# Minibinder against Regulator of ribonuclease activity B domain-containing protein (Alphaproteobacteria)

Target sequence: MFGLFKKKSASPKNDGVRKALAAHGDDGTLVRHVIHFAYPLDDRDPGDKDAARAIVNDEIEVTYTETDDSPGIVFEHYREVASGGFDDLTNRLEDRLATIGWDYDGWECAVATGVQE

Starting design: MKKKEIYKIERSFSFRGKRKYTKGYLVLESDDDKPSAYIILIDENGKEFLSAPGKRSIKKILELAKELQ

A model of the two together, with the target as the first chain:
Amino acid sequence: MFGLFKKKSASPKNDGVRKALAAHGDDGTLVRHVIHFAYPLDDRDPGDKDAARAIVNDEIEVTYTETDDSPGIVFEHYREVASGGFDDLTNRLEDRLATIGWDYDGWECAVATGVQE
Amino acid sequence: MKKKEIYKIERSFSFRGKRKYTKGYLVLESDDDKPSAYIILIDENGKEFLSAPGKRSIKKILELAKELQ
Repeated sequence: MFGLFKKKSASPKNDGVRKALAAHGDDGTLVRHVIHFAYPLDDRDPGDKDAARAIVNDEIEVTYTETDDSPGIVFEHYREVASGGFDDLTNRLEDRLATIGWDYDGWECAVATGVQE
Repeated sequence: MKKKEIYKIERSFSFRGKRKYTKGYLVLESDDDKPSAYIILIDENGKEFLSAPGKRSIKKILELAKELQ
């Protein structure tokens, strides 16, 4: 039986997106393409992109995407977005990137509403 | 109290690099001082994306919504 279980949110940002996904019939549990964004906190000369990538690589295996917005990094992988592990990941990315003057600027995904048998 | 603001872009625009969209919606909600924000993006093929934006992304969408009136 599914009861509505409310607990203190580990990631209010992720809860907002999951609420929007749910309105489209997507509970976030299917593996899908997820894209993440991070930028220097200042618009001054960014610190070390290699340092930011090292932090990301230490947390997850990703592919990096080139972008016209050269100060930041864009990294992507495939996973679900409903788990506590996903919230732990995005929280750790935010915390660790901040230690080198970088801001974790969120993530995005397409709506996934497939049926798996 | 609940407050909801929606900013719309209904013309072609680029966001987060070379990705092109034909519609964008920034939804800002506040419920008892618990703010939340998300972005809905629709690309040239009609594919829908949901985004958990940071401060930089929110600022950029607001600028585009004003510029592309």

Everything below, structures and binding effects alike, was computed from models and not measured, so each effect is a prediction.

## Strand 4 against the target's helix and strand

The first variant combined Y21→M, L50→F, S51→L and P53→R. Y21, on the binder's strand 2, only grazed the target's E108. The other three sit on strand 4: L50 lay against A20 and L21 and paired backbone to backbone with C109, the side chain of S51 hydrogen-bonded to the backbone of W107 and rested on E108, and P53 made slight contact with K13 and D105. With these four introduced, the binder's predicted affinity for the target fell sharply, and the working design was left alone. The model gave no reliable placement, so new contacts can't be read. Leucine at 51 cannot make serine's side-chain hydrogen bond, which may have been part of the cost.

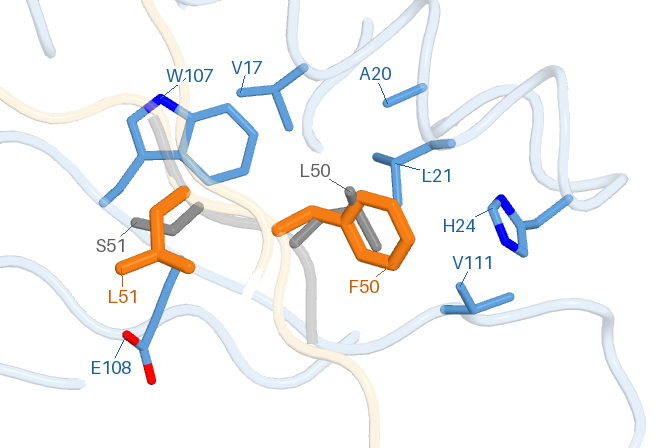
L50→F and S51→L, drawn with target residues A20, L21, H24, W107 and E108; old side chains are gray, new ones orange and the target's blue. These views use one predicted model apiece and draw its polar contacts as dashes; the discussion ignores those that don't recur across predictions.

Next came F49→L, L50→A, G54→F and K55→R. F49 covered the target's C109 and A110, and L50 was as before. G54, in the loop after strand 4, paired backbone to backbone with D105, and K55, at the start of the helix, reached D105 through its own backbone. Binding was likely to be much poorer with this set, and it was dropped. Again no trustworthy pose came out. Alanine is probably too small to fill leucine's place against A20 and L21, though the four substitutions can't be separated.

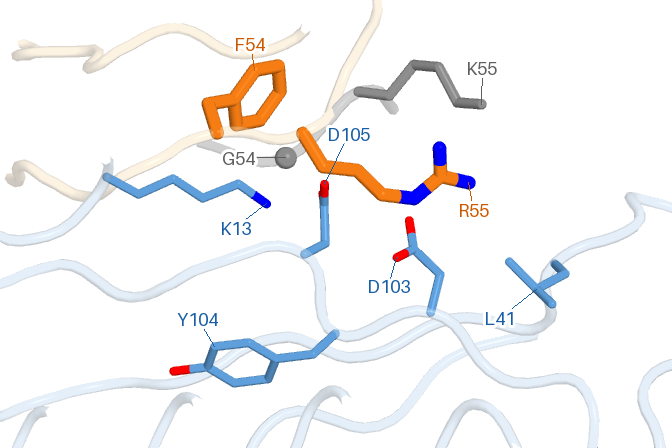
K55→R and G54→F near target residues K13 and D105, with the variant laid onto the earlier design's pose.

## The 16–19 loop and strand 3

K18→R was tried alone. K18 sits in the loop before strand 2 and had no steady contact with the target. Here's my read on K18→R: probably no real difference in affinity, so it was not carried forward. In the model R18 lay on the target's I35 and formed a salt bridge with E76. The contacts don't explain why that brought no predicted gain.

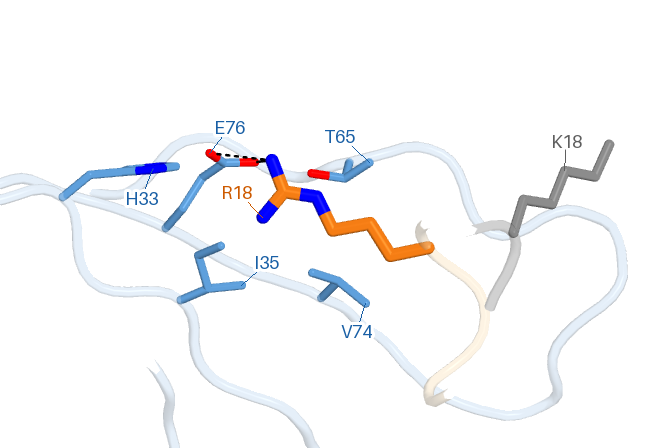
K18→R near target residues I35 and E76, with the old binder laid onto the new pose.

A four-part variant followed: Y38→L, L41→M, L50→Y and P53→Y. On strand 3, Y38 rested on the target's A20 and L41 just brushed E108; L50 and P53 were as described above. The substitutions were expected to weaken binding, and the working design stood. Y50 actually touched more (A20, L21, H24 and V111, with a hydrogen bond to H24), and Y53 reached F37 and E108, hydrogen-bonding to the latter. M41 changed little, and L38 kept only a trace of A20. R16 swapped its salt bridge with E108 for one with D105 and moved onto Y39, while S51 lost its bond to the W107 backbone. That lost polar contact may have offset the added aromatic surface.

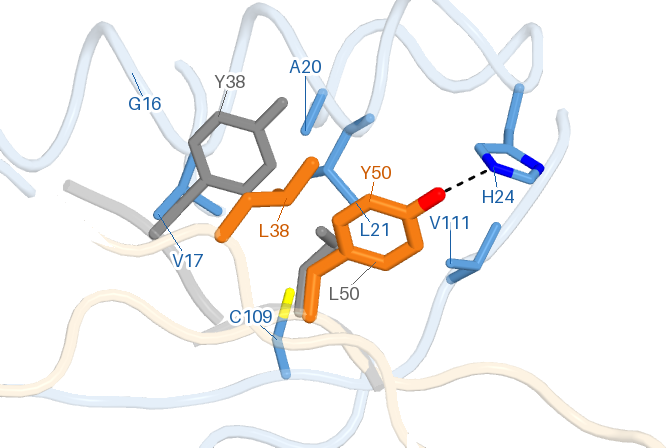
L50→Y and Y38→L, drawn with target residues A20, L21, H24 and V111.

The next change to the binder was R16→Y, R19→K, G54→P and S57→N. R16, in the loop, lay on the target's F37, hydrogen-bonded through its side chain to the backbone of D105 and formed a salt bridge with E108. R19 skimmed I35 and E108. G54 paired with the D105 backbone, and S57, on the helix, bonded to D105 with both its backbone and its side chain. The predicted outcome for binding was a steep decline, and none of it was kept. No dependable pose was found. Tyrosine has no charge to offer E108, a plausible contributor among four.

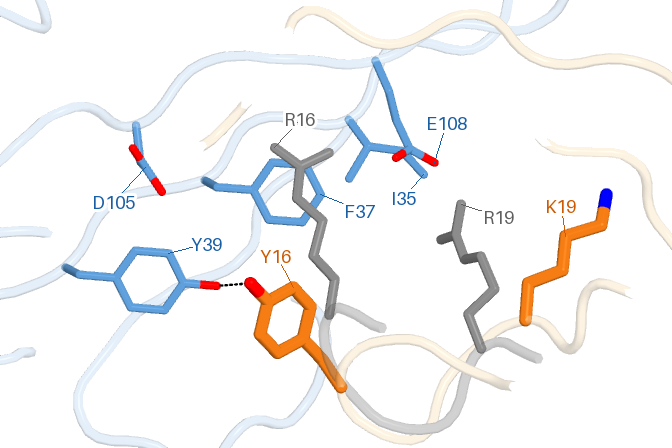
R16→Y and R19→K near target residues I35, F37, D105 and E108.

Y38→H was then tested by itself, replacing the strand 3 tyrosine that rested on the target's A20. Once it was in the sequence, affinity was predicted to be higher, and H38 became part of the working design. The histidine also rested on A20, so the listed contacts don't account for the gain. Histidine is smaller and more polar than tyrosine, which may suit this spot.

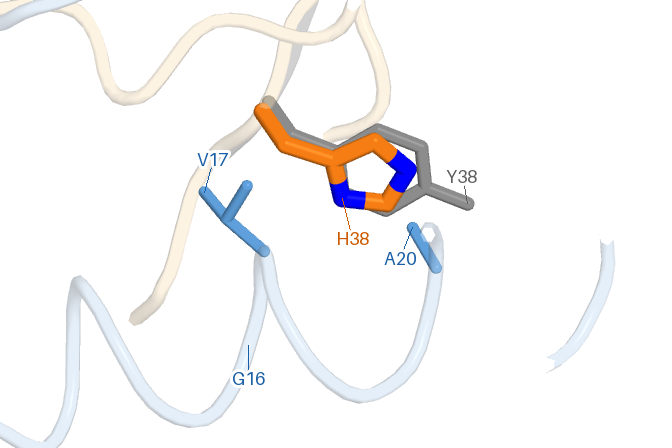
Y38→H beside target residues V17 and A20.

## The start of the binder's helix

R56→E reversed a charge at the start of the helix. R56 had lain on the target's Y39, formed a salt bridge with D43 and hydrogen-bonded to D105 through its backbone. With E56 in place, binding was likely to be poorer, so R56 stayed. The glutamate only skimmed D105, and neighboring K55 lost its backbone bond to the same residue. A negative side chain beside D43 and D105 probably meets repulsion.

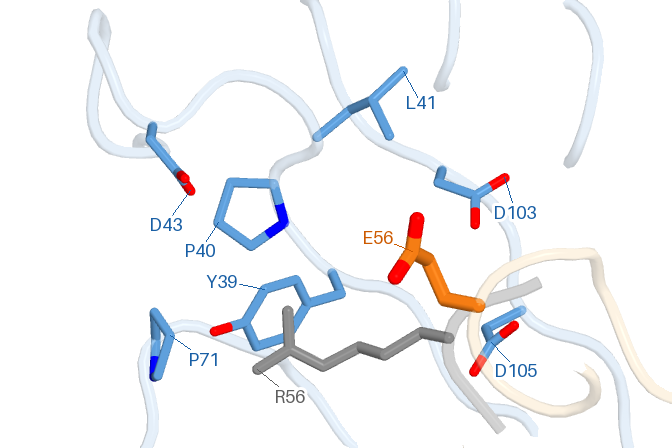
R56→E near target residues Y39, D43 and D105.

The following variant paired A52→V with R56→E. A52, on strand 4, touched the target's K13, V17 and W107 and paired backbone to backbone with W107. My read on the pair: probably a large loss in affinity, and the working design did not change. V52 still met K13 and V17 but lost W107 altogether, pairing included, while E56 barely reached D103. Since R56→E alone had cost less, valine probably added harm of its own, perhaps through its extra bulk.

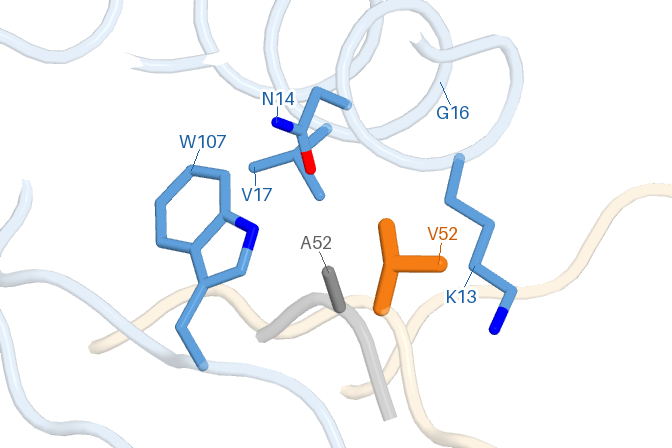
A52→V beside target residues K13, V17 and W107.

## Strand 4 and the 11–17 loop

Four substitutions came next: P35→K, E48→D, L50→I and I61→F. P35 on strand 3 and I61 on the helix had no steady contact with the target. E48, on strand 4, hydrogen-bonded to H24, lay on V111 and paired with its backbone; L50 still covered A20 and L21. Together they were expected to improve binding, and all four were carried forward. D48 kept V111 and lay against H24 but lost the hydrogen bond. I50 touched L21 and V111 and kept its pairing with C109. R19 gained a hydrogen bond to H33, while K35 and F61 still touched nothing steadily. Isoleucine keeps position 50 greasy, but the gain can't be assigned to any one change.

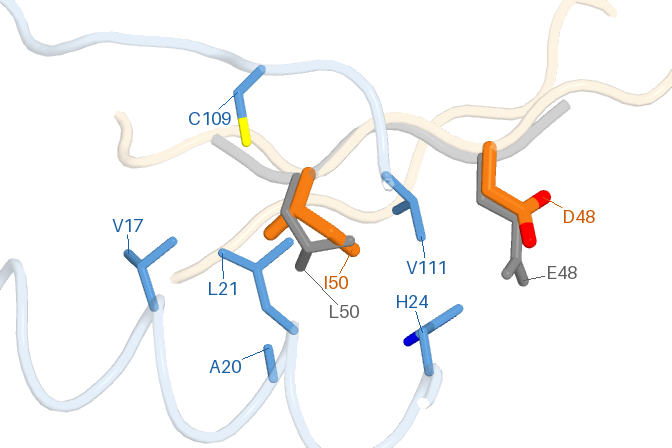
L50→I and E48→D, drawn with target residues A20, L21, H24 and V111.

R11→K and G17→R altered the loop before strand 2. R11 had no steady contact, and G17 only grazed the target's F37 and T67. With both introduced, predicted affinity rose again, and both joined the working design. R17 lay over I35 and F37 and formed a salt bridge with E108. F49 now also met E108 and I50 regained A20, though R19 lost its bond to H33 and D48 its contact with H24. K11 still touched nothing steadily. The new positive charge facing E108 is the likeliest source of the gain.

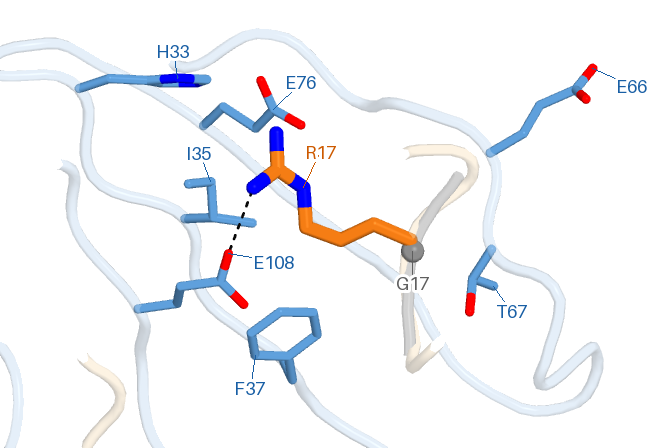
G17→R near target residues I35, F37, T67 and E108.

## Loop, strand and helix together

The next variant carried K18→E, F49→L, S51→N and R56→E. By now K18 rested on the target's E66, F49 covered E108, C109 and A110, and R56 bridged both D43 and D69 while keeping Y39 and D105. S51 still held the W107 backbone. Binding was likely to be far poorer, and the set was rejected. The model offered no reliable pose. Two new glutamates would sit near E66, D43 and D69, where like charges should repel.

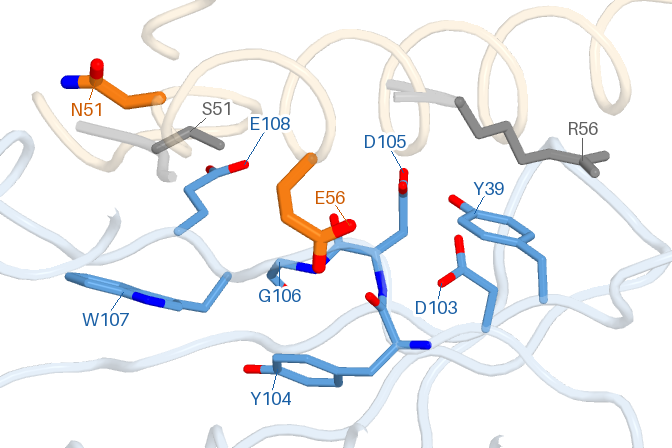
R56→E and S51→N near target residues Y39, D105, W107 and E108, with the variant laid onto the earlier design's pose.

R16→L and A52→P were tried as a pair. R16 lay on the target's F37, bonded to T67 through its backbone and formed a salt bridge with E108; A52 met V17 and W107 and paired with the W107 backbone. Once both were in the sequence, affinity was predicted to be much lower, and neither was retained. L16 kept only F37. P52 kept its side-chain contacts but lost the backbone pairing, while R17 left F37 and K18 left E66. Proline is poorly suited to backbone pairing within a strand, which probably hurt here.

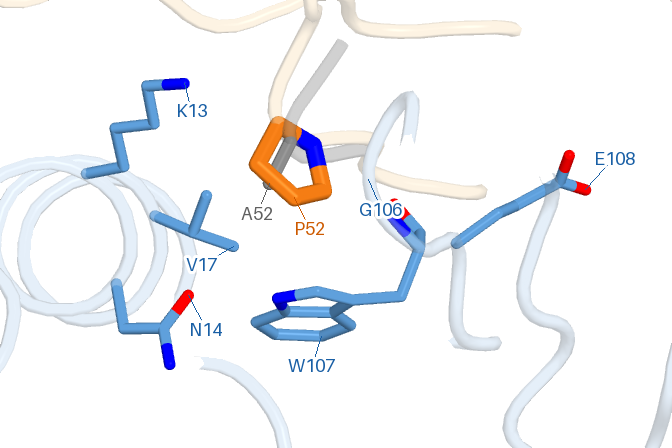
A52→P beside target residues V17 and W107.

A second pair joined R16→Y to R56→K, replacing the arginines that faced E108 from the loop and D43 and D69 from the helix. The predicted outcome was a severe decline, and the working design held. Y16 kept F37 but lost T67 and E108. K56 kept Y39, D43 and its backbone bond to D105, and its side chain gained a bond to the P40 backbone, but it gave up D69. R17 lost F37 and E108, K18 lost E66, and D48 regained H24. The missing charge at 16 looks the likelier culprit, though the two weren't separated.

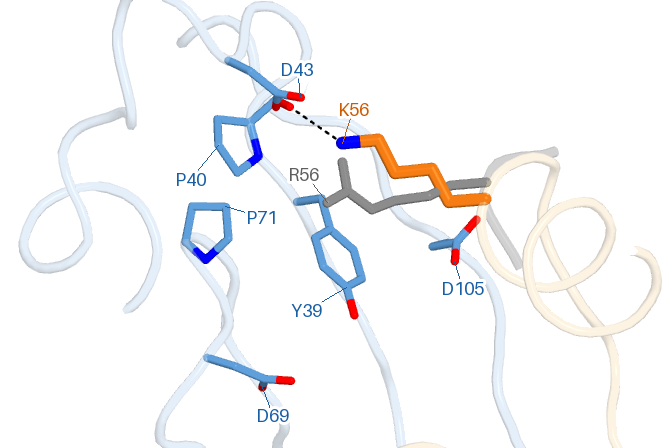
R56→K near target residues Y39, P40, D43, D69 and D105.

## Strand 3, the loop and the helix

I40→L was a single change on strand 3, where I40 rested on the target's H24. It was expected to leave binding as is, and isoleucine stayed. L40 rested on H24 too, as might be expected of two greasy side chains of the same size.

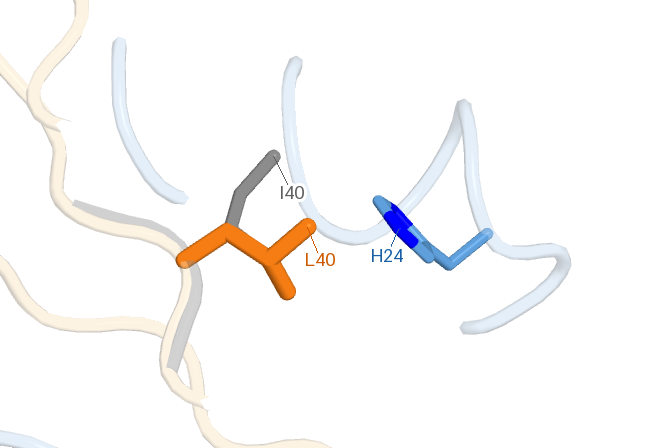
I40→L beside target residue H24.

The next variant held R17→K, K55→I, S57→T and K60→Y. R17 covered I35 and F37 and bridged E108; K55 and S57 both bonded to D105, and K60, further along the helix, just touched D69. My read: probably a heavy loss in affinity, so all four were discarded. K17 barely met D69, its other contacts gone. I55 and T57 kept their bonds to D105, and Y60 touched nothing steadily. R16 lost T67, K18 lost E66 and F49 lost E108. Lysine has arginine's charge but did not hold E108 in the model, which may be the main cost.

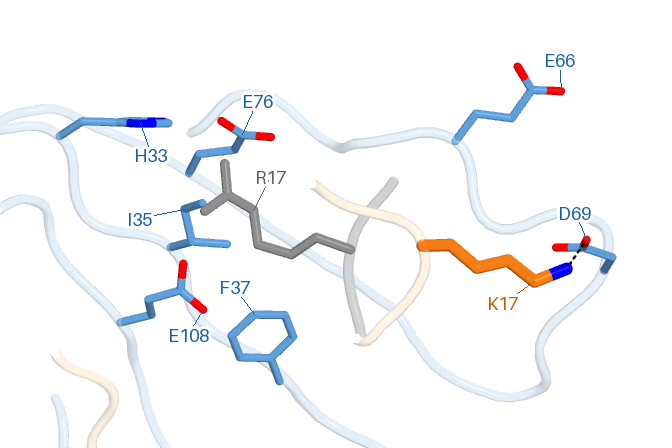
R17→K near target residues I35, F37, D69 and E108.

K18→R, L41→Q, I50→Y and R56→L were then combined. K18 rested on E66, L41 on E108, I50 on A20, L21, H24 and V111, and R56 held Y39, D43, D69 and D105. With them introduced, predicted affinity fell steeply, and the working design was unchanged. R18 had no steady contact and Q41 only a faint one with E108. Y50 kept its neighbors and gained a hydrogen bond to H24. L56 kept Y39 and its backbone bond to D105 but lost both salt bridges. R16 also lost T67, Y21 its hydrogen bond to E108, and I40 its contact with H24. Uncharged leucine cannot pair with D43 or D69, a probable part of the loss.

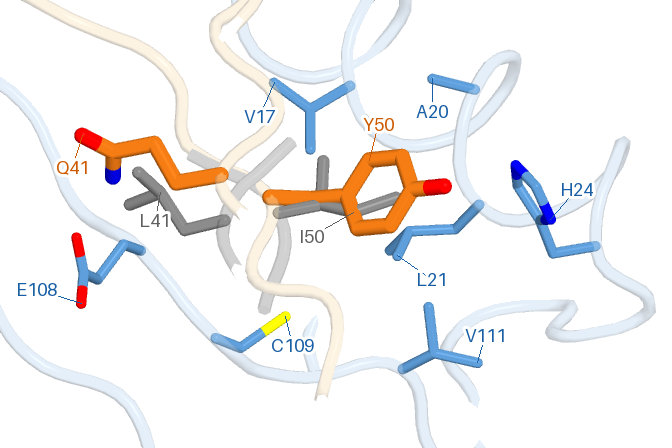
I50→Y and L41→Q, drawn with target residues A20, L21, H24, E108 and V111.

## The aromatics at 15 and 49

F15→N and F49→Q replaced two aromatics. F15, in the loop, only grazed the target's D68, whereas F49 covered E108, C109 and A110. Binding was likely to be much poorer, and neither was adopted. N15 brushed E108. Q49 hydrogen-bonded to E108 and kept C109 but lost A110. R16 turned from E108 and T67 to Y39, K18 lost E66, and D48 gained a hydrogen bond to H24. A polar side chain probably covers C109 and A110 less well than phenylalanine.

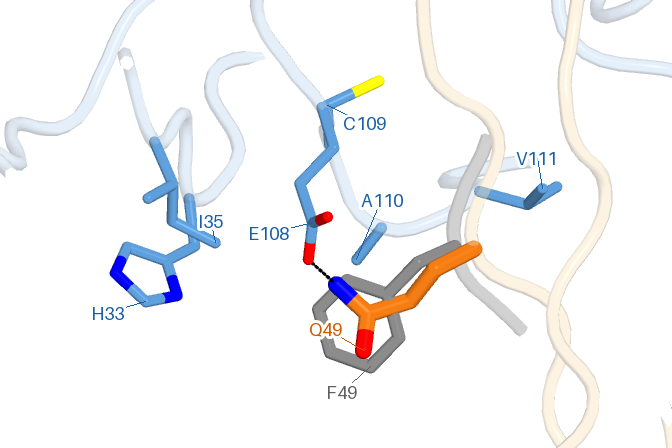
F49→Q near target residues E108, C109 and A110.

## The final design

The best design overall was the working design carrying Y38→H, P35→K, E48→D, L50→I, I61→F, R11→K and G17→R. Its predicted binding was far better than that of the starting design.

Final design: MKKKEIYKIEKSFSFRRKRKYTKGYLVLESDDDKKSAHIILIDENGKDFISAPGKRSIKKFLELAKELQ

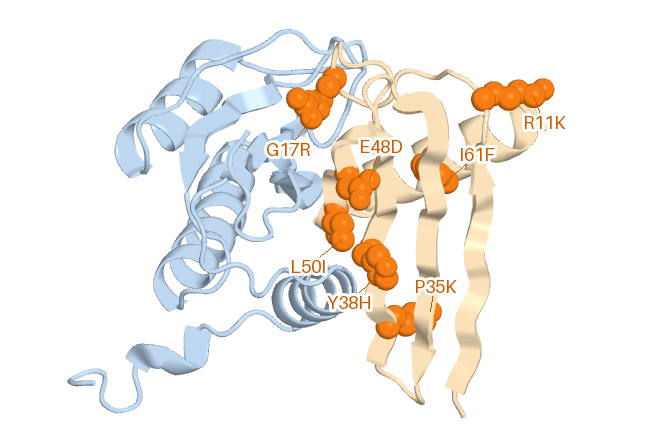
The whole final complex, with the target pale blue, the binder pale orange and the side chains that differ from the start shown as orange spheres.

## What this target wants from a binder

The predictions favor a positively charged rim around a strand that pairs closely with the target. Arginine suits positions 16 and 17, facing E108 and F37, and position 56, facing Y39, D43 and D69. Glutamate at 56 is the clearest thing to avoid, since it was predicted to hurt even alone. Uncharged residues at 16, and lysine at 17, appeared only in losing combinations, so the case against them is softer. Position 18 tolerated lysine or arginine when tested alone.

On strand 4, position 50 favors a mid-sized greasy side chain against A20, L21 and V111; isoleucine arrived in a winning set, while alanine, phenylalanine and tyrosine came only in losing ones. Phenylalanine at 49 and serine at 51 are best kept, though their replacements were never tested alone. Position 52 favors small alanine, which leaves room for pairing with W107; valine probably hurts, and proline lost that pairing. G54, K55 and S57 are worth keeping for their bonds to D105, but no variant isolated them.

On strand 3, histidine is favored over tyrosine at 38, and position 40 accepts isoleucine or leucine against H24. Extra contacts alone are a poor guide: tyrosine at 50 touched at least as much of the target, yet neither variant carrying it was predicted to bind better.